# Substitutions in a minibinder against a bZIP protein

The starting design is an 80-residue minibinder that lays two helices against the largely helical C-terminal region of a BZIP domain-containing protein from Pancrustacea. Every structure and outcome here is computed, and none is measured.

Target: MDYEELAATEELNQQERKESGKRGRKPGRKASTEKIDMKAKLERSRQSARECRARKKLRYQYLEEMVTDREKAVFELRRELEKLYSWALEVEAGRFPDGLQELLEELGAMKQE

Starting design: SLASTRYEALVLLLQARRRMRAGRASPRLRRQVQRVVGLLFELGRGADPDVIERKLRRDSQDVADALEADAAADEDDDDQ

Co-folded model of the target and the binder:
Amino acid sequence: MDYEELAATEELNQQERKESGKRGRKPGRKASTEKIDMKAKLERSRQSARECRARKKLRYQYLEEMVTDREKAVFELRRELEKLYSWALEVEAGRFPDGLQELLEELGAMKQE
Amino acid sequence: SLASTRYEALVLLLQARRRMRAGRASPRLRRQVQRVVGLLFELGRGADPDVIERKLRRDSQDVADALEADAAADEDDDDQ
């Protein structure tokens, strides 16, 4: 919907450019003032559209960063869970990997807090 | 199976460590964690796996319940 409005605006601008090429030098002051006012309104509309697109782009960039951060966190969690699974198998075999020993000793030291 | 129960217990202990390091572990959570830590040490010393599995499953559930209770308390604080 916005794309079609932008395309229609560009066509209108092209038509105005062709028409103004037929006129002489300076138009009357009143007609020049009305053209300036209409040009100012059009420029405010274009500026508002640019600002809207800029805000939308910033929101998408923020969301993309959040997705990337979460994908990295999922990957790190998966690696950690694989390590814990291997520790579970080693405990079943009667062994305590150094990392597991450290985890259990740390937790035991925190019991009084 | 016992391997699955040990794995789940280790996952819960890792979550509990995170809360303990942040100073947000309730006394209930700390107590339940100590029971699970003790069971894992007994298993490493050759305790009967069938006996340990039943106790570990029960005590791990108690850790999970304590983690959930602590998390709910944190959400109430954040909303205020």
């Amino acid at each position: 919907m916005d794309y079609e409005e932008l395309a229609a605006t560009e066509e209108l601008n092209q038509q105005e450019r062709k028409e103004s090429g037929k006129r002489g030098r300076k138009p009357g002051r009143k007609a020049s003032t009305e053209k300036i006012d209409m040009k100012a309104k059009l420029e405010r509309s274009r500026q508002s559209a640019r600002e809207c697109r800029a805000r939308k782009k910033l929101r998408y960039q923020y969301l993309e960063e959040m997705v990337t951060d979460r994908e990295k966190a999922v990957f790190e969690l998966r690696r950690e869970l694989e390590k814990l699974y291997s520790w579970a198998l080693e405990v079943e075999a009667g062994r305590f990997p150094d990392g597991l020993q450290e985890l259990l000793e740390e937790l035991g030291a925190m019991k009084q807090e | 199976s016992l391997a699955s129960t040990r794995y789940e217990a280790l996952v819960l202990l890792l979550q509990a460590r995170r809360r303990m390091r942040a100073g947000r572990a309730s006394p209930r959570l700390r107590r339940q964690v100590q029971r699970v830590v003790g069971l894992l040490f007994e298993l490493g010393r050759g305790a009967d796996p069938d006996v340990i599995e039943r106790k570990l499953r029960r005590d791990s559930q108690d850790v999970a319940d304590a983690l959930e209770a602590d998390a709910a308390a944190d959400e109430d604080d954040d909303d205020q």

On the binder's first helix, Y7, L10, V11 and L14 cover a patch around target L81 and L84, while R6, R17 and R21 pair with glutamates. On its second helix, V33, V37, L40 and F41 gather around target L104 and L107.

Substitutions are always in the binder, and residues cited from 80 upward are the target's. Each candidate is made from the best design so far and compared with it, and only improvements carry forward.

## Candidate 1

Problem: What follows from Q to Y at position 34 and F to I at position 41?

Solution: Computed binding goes down sharply. Q34 had hydrogen-bonded to the target's L107 backbone, and F41 had rested against F96 and L104. The candidate cannot be placed reliably, so its contacts are unknown.

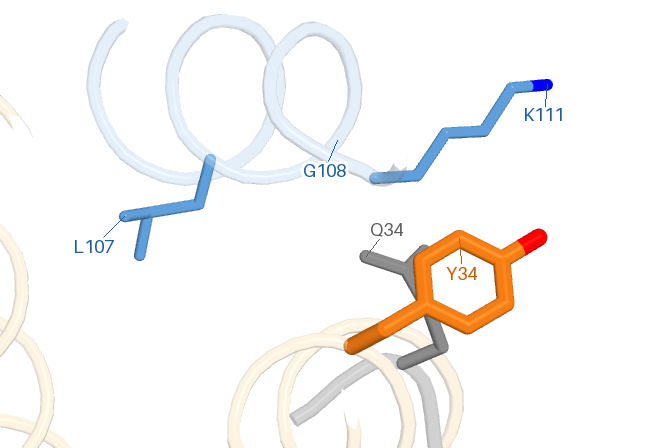
Q to Y at position 34, with the old side chain gray, the new one orange, and target L107, G108 and K111 blue. Each close-up shows one of several predicted models, with close polar atoms joined by dashes; only those that persist from model to model count as bonds in the text.

## Candidate 2

Problem: How do Y to M at position 7 and R to H at position 21 fare?

Solution: They are predicted to be deleterious, and the binding arrangement is uncertain. Methionine lacks the ring that covered target L81, L84 and Y85, while mostly uncharged histidine probably cannot replace the salt bridge to E106.

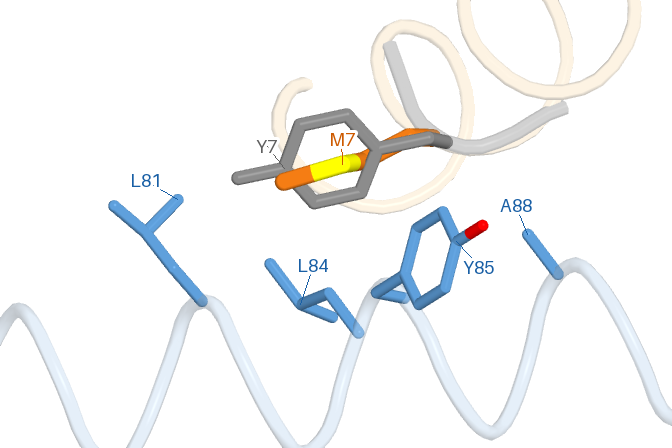
Y to M at position 7, beside target L81, L84, Y85 and A88.

## Candidate 3

Problem: What about L to V at position 13 with F to Y at position 41?

Solution: A much weaker binder is expected, with no dependable placement. Valine may fall short of target L107, and tyrosine may bring a hydroxyl against nonpolar F96 and L104.

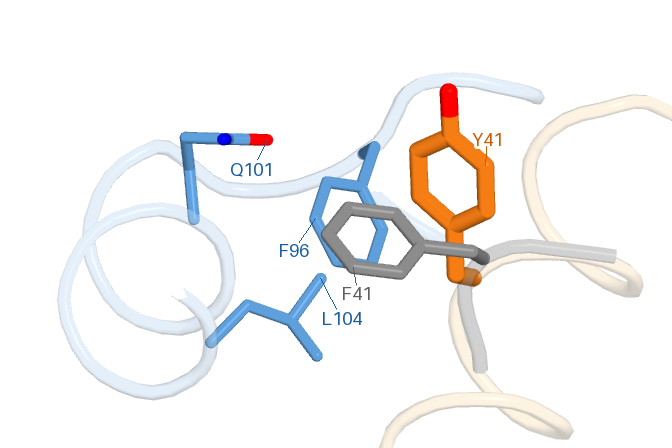
F to Y at position 41, near target F96, Q101 and L104.

## Candidate 4

Problem: What happens with R to K at position 17 and V to F at position 37?

Solution: Computed binding falls steeply, leaving no trustworthy complex. R17 had paired with target E106, and V37 had nestled against L104 and L107, where a ring may be too bulky.

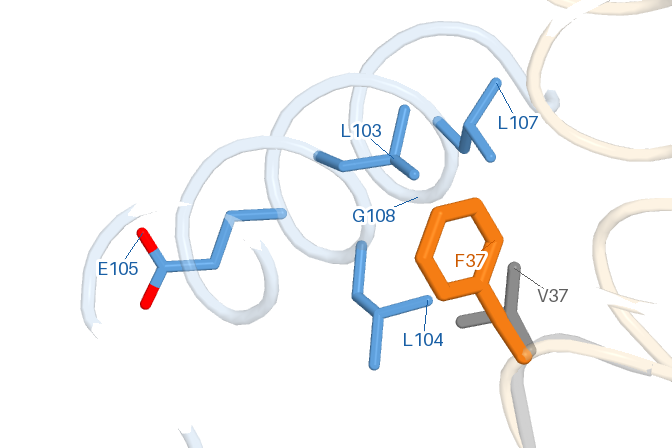
V to F at position 37, overlaid on the earlier pose beside target L104 and L107.

## Candidate 5

Problem: What comes of L to A at position 14 and F to R at position 41?

Solution: Computed binding goes up greatly, making this the best design so far. A14 only grazes target E80 and L84, where leucine had packed. R41 trades contact with F96 and L104 for a hydrogen bond to the L104 backbone. Either less bulk beside charged E80 or the new bond could be responsible.

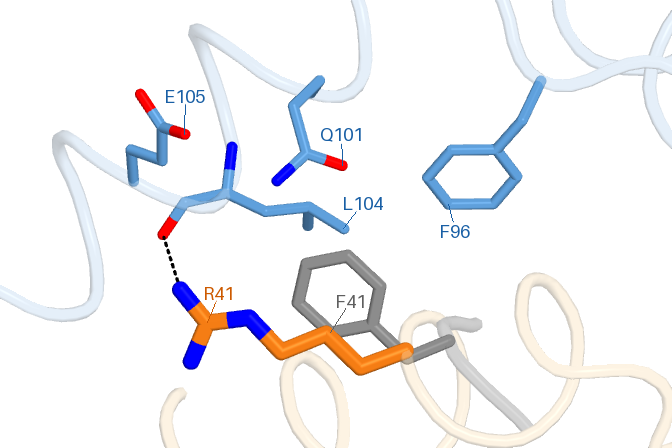
F to R at position 41, with target F96, Q101, L104 and E105.

## Candidate 6

Problem: How do Y to W at position 7 and M to F at position 20 compare?

Solution: The pair is predicted to be deleterious. W7 keeps target L84 and Y85 and adds packing and a backbone hydrogen bond at L81. F20 reaches L107 as well as M110. These added contacts do not explain the decline.

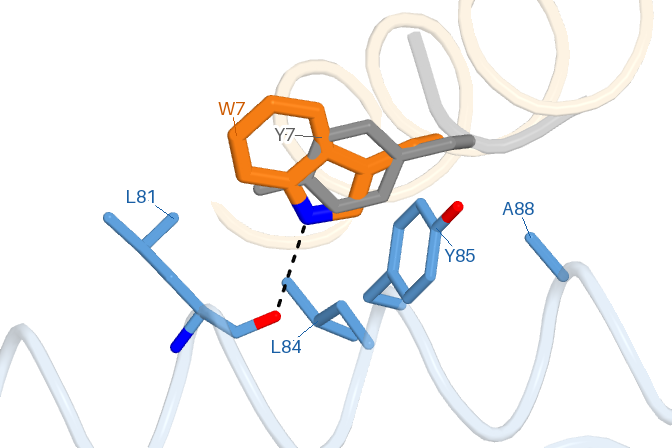
Y to W at position 7, beside target L81, L84 and Y85.

## Candidate 7

Problem: What results from Y to R at position 7 and R to K at position 21?

Solution: A far weaker binder is expected, and its placement is unresolved. Lysine retains the charge that paired with target E106, so suspicion falls on replacing the ring against L84 and Y85 with a charged group.

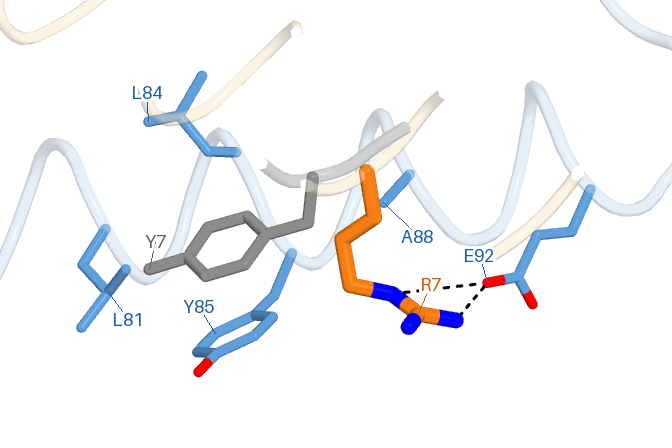
Y to R at position 7, near target L84, Y85 and E92.

## Candidate 8

Problem: What do R to V at position 6 and A to S at position 14 do?

Solution: They are predicted to be beneficial, and both join the best design so far. R6 had touched target V91, whereas compact, nonpolar V6 meets both A88 and V91. Binder L2 and A3 also gain contact with target E92. S14, like alanine, only brushes E80 and L84, so a closer fit near position 6 is a plausible cause.

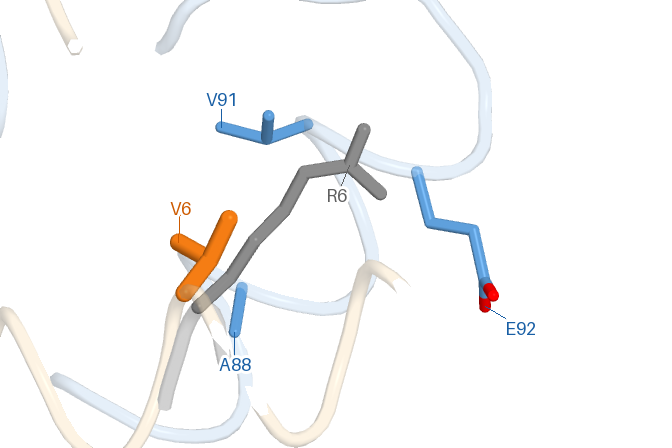
R to V at position 6, with target A88, V91 and E92.

## Candidate 9

Problem: What about M to A at position 20 with R to F at position 41?

Solution: The predicted effect is neutral. A20 keeps target M110 but loses L107, and F41 replaces the backbone hydrogen bond with packing against L104. This hints that shrinking position 14 mattered more in candidate 5.

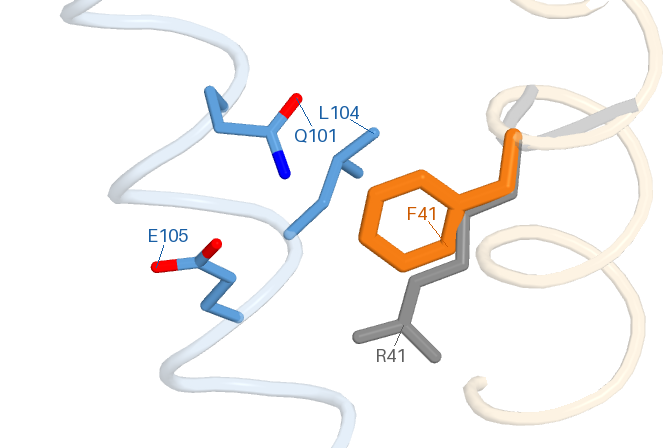
R to F at position 41, near target Q101, L104 and E105.

## Candidate 10

Problem: How do R to K at position 17 and M to I at position 20 fare?

Solution: Computed binding holds about level. K17 loses the salt bridge to target E80 but keeps the one to E106, and I20 still meets M110. Tolerance of lysine here points toward F37 as the trouble in candidate 4.

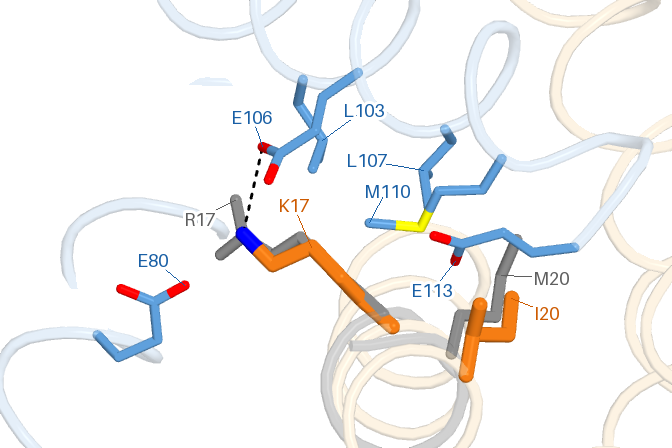
R to K at position 17 and M to I at position 20, with target E80, E106 and M110.

## Candidate 11

Problem: What follows from Y to V at position 7 and L to W at position 13?

Solution: They are predicted to be strongly deleterious, and no reliable complex emerges. Valine may leave target L84 and Y85 uncovered, while tryptophan may crowd L107, which leucine had contacted.

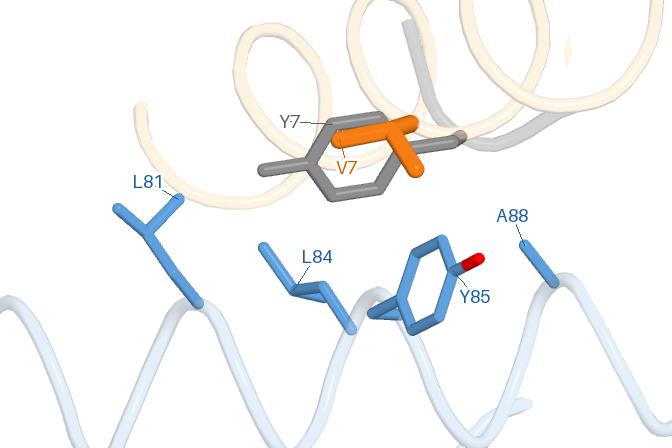
Y to V at position 7, beside target L81, L84 and Y85.

## Candidate 12

Problem: What happens with M to K at position 20 and R to E at position 30?

Solution: Computed binding is about the same. K20 gives up target L107 but hydrogen-bonds to the E106 backbone. E30 rests against M110, losing arginine's backbone bond there and its contact with E113. The exchanges may offset each other.

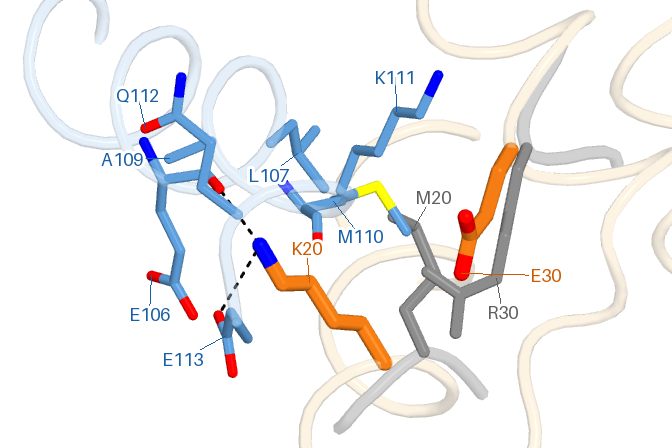
M to K at position 20 and R to E at position 30, with target E106, M110 and E113.

## Candidate 13

Problem: What comes of M to V at position 20 and Q to M at position 34?

Solution: The pair is predicted to be neutral. V20 retains target M110. M34 loses glutamine's hydrogen bond to the L107 backbone but lies against G108 and M110, which may compensate.

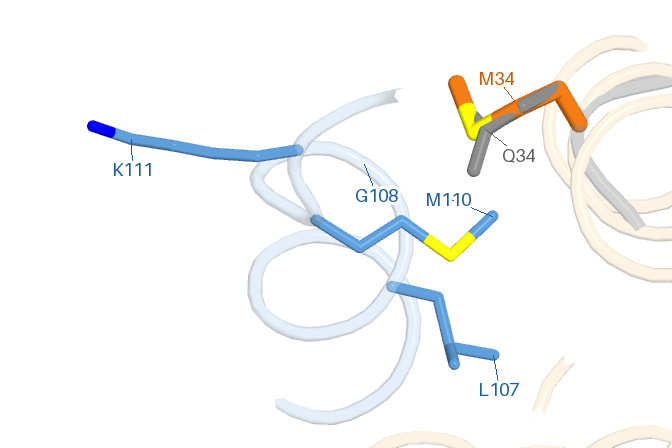
Q to M at position 34, near target L107, G108 and M110.

## Candidate 14

Problem: What do R to G at position 17 and R to K at position 21 do?

Solution: A similarly strong binder is expected. Glycine forfeits the salt bridges to target E80 and E106 and nearly all packing. K21 maintains its own bridge to E106 and adds contact with M110, so one positive partner for E106 may suffice.

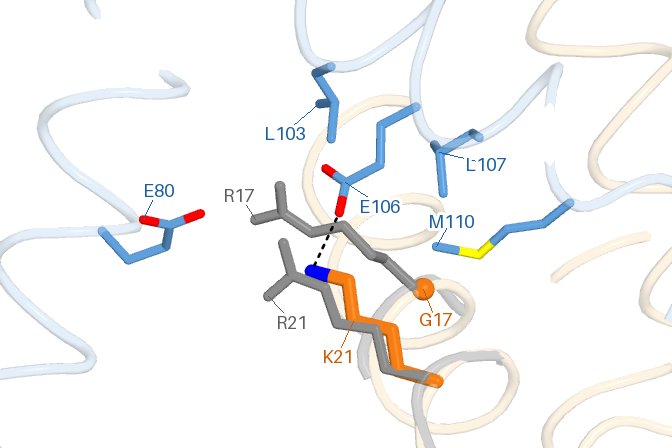
R to G at position 17 and R to K at position 21, with target E80, E106 and M110.

## Candidate 15

Problem: How do R to G at position 35 and L to F at position 40 compare?

Solution: Computed binding hardly moves. Position 35 has no lasting target contact in either form, and F40 meets target L104 as leucine did, suggesting room for either hydrophobic shape.

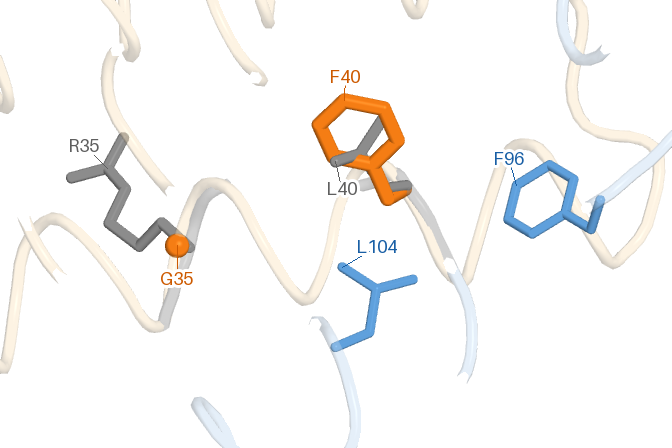
L to F at position 40 and R to G at position 35, with target F96 and L104.

## Candidate 16

Problem: What results from Y to R at position 7 and Q to R at position 34?

Solution: Computed binding goes down. R7 keeps target Y85 but loses L84. R34 gives up the L107 backbone bond and K111 contact, merely skimming Q112. Either loss could contribute.

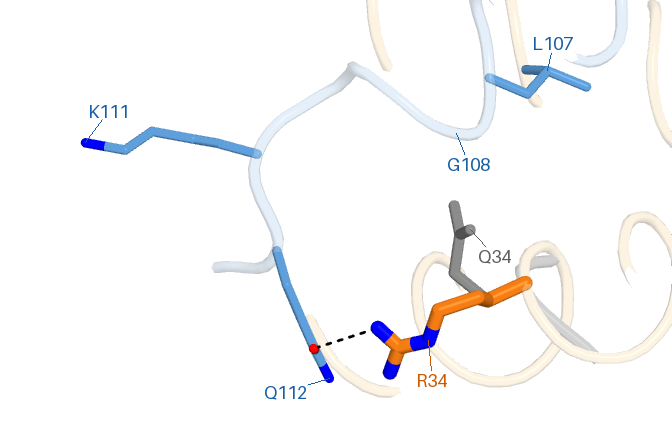
Q to R at position 34, near target L107, K111 and Q112.

## Candidate 17

Problem: What about M to I at position 20 with Q to R at position 34?

Solution: The predicted effect is neutral. I20 retains target M110, while R34 again loses the L107 backbone bond. That loss appears tolerable, implicating position 7 in candidate 16.

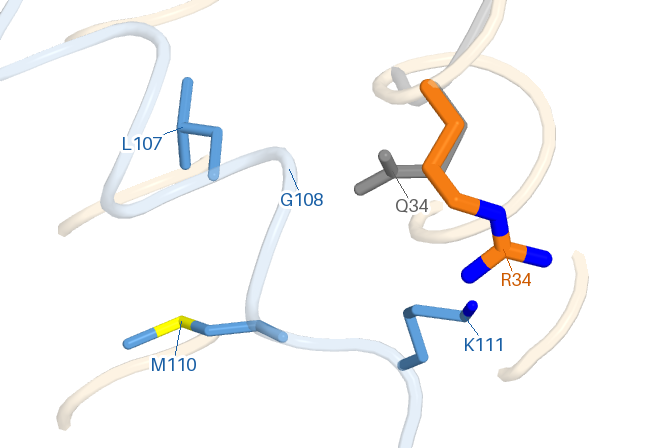
Q to R at position 34, beside target L107, M110 and K111.

## Candidate 18

Problem: How do L to M at position 13 and R to H at position 30 fare?

Solution: Computed binding is essentially unchanged. Flexible methionine takes over leucine's contact with target L107, and histidine preserves the M110 backbone hydrogen bond while losing E113.

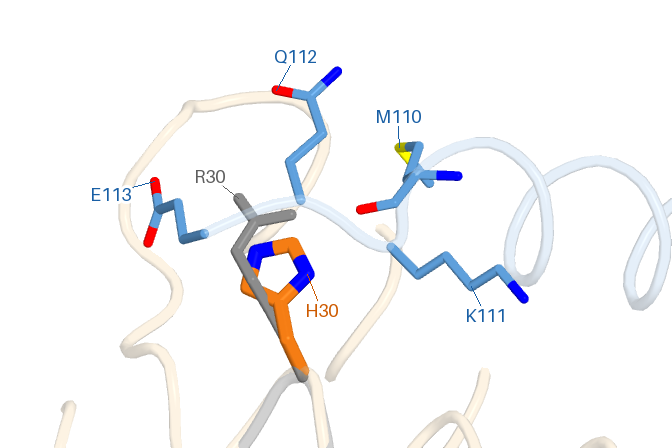
R to H at position 30, with target M110 and E113.

## The best design and what the target wants

Candidate 8 is the best overall and is expected to be a much stronger binder than the start. It carries R to V at position 6, L to S at position 14 and F to R at position 41.

Final design: SLASTVYEALVLLSQARRRMRAGRASPRLRRQVQRVVGLLRELGRGADPDVIERKLRRDSQDVADALEADAAADEDDDDQ

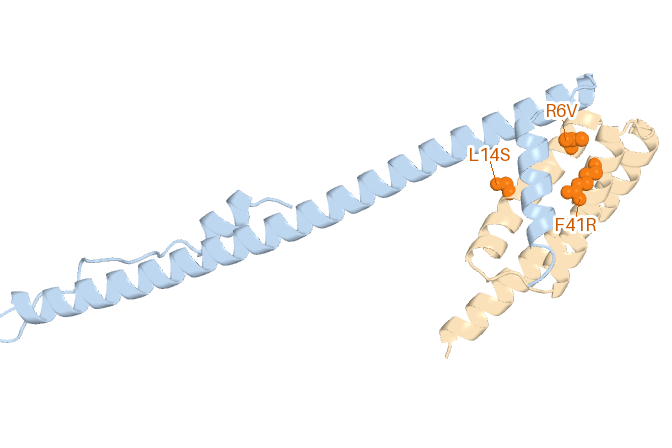
The final complex, with the target pale blue, the binder pale orange and side chains that differ from the start as orange spheres.

The predictions favor hydrophobic cover for two target patches. Binder V6, Y7, L10, V11 and L43 cover the stretch from target L81 to V91, while binder L13, V33, V37 and L40 cover target L104 and L107. They also favor compact valine at position 6 together with a small residue at 14, and a positive side chain near target E106, supplied by positions 17 and 21.

Position 41 appears to accept arginine or phenylalanine, and positions 20, 30 and 34 tolerate several chemistries without predicted gain.

The predictions argue against replacing Y7, since every candidate that does so loses computed binding, and against large rings at positions 13, 34 and 37. Because all substitutions come in pairs, these preferences for individual positions remain inferences.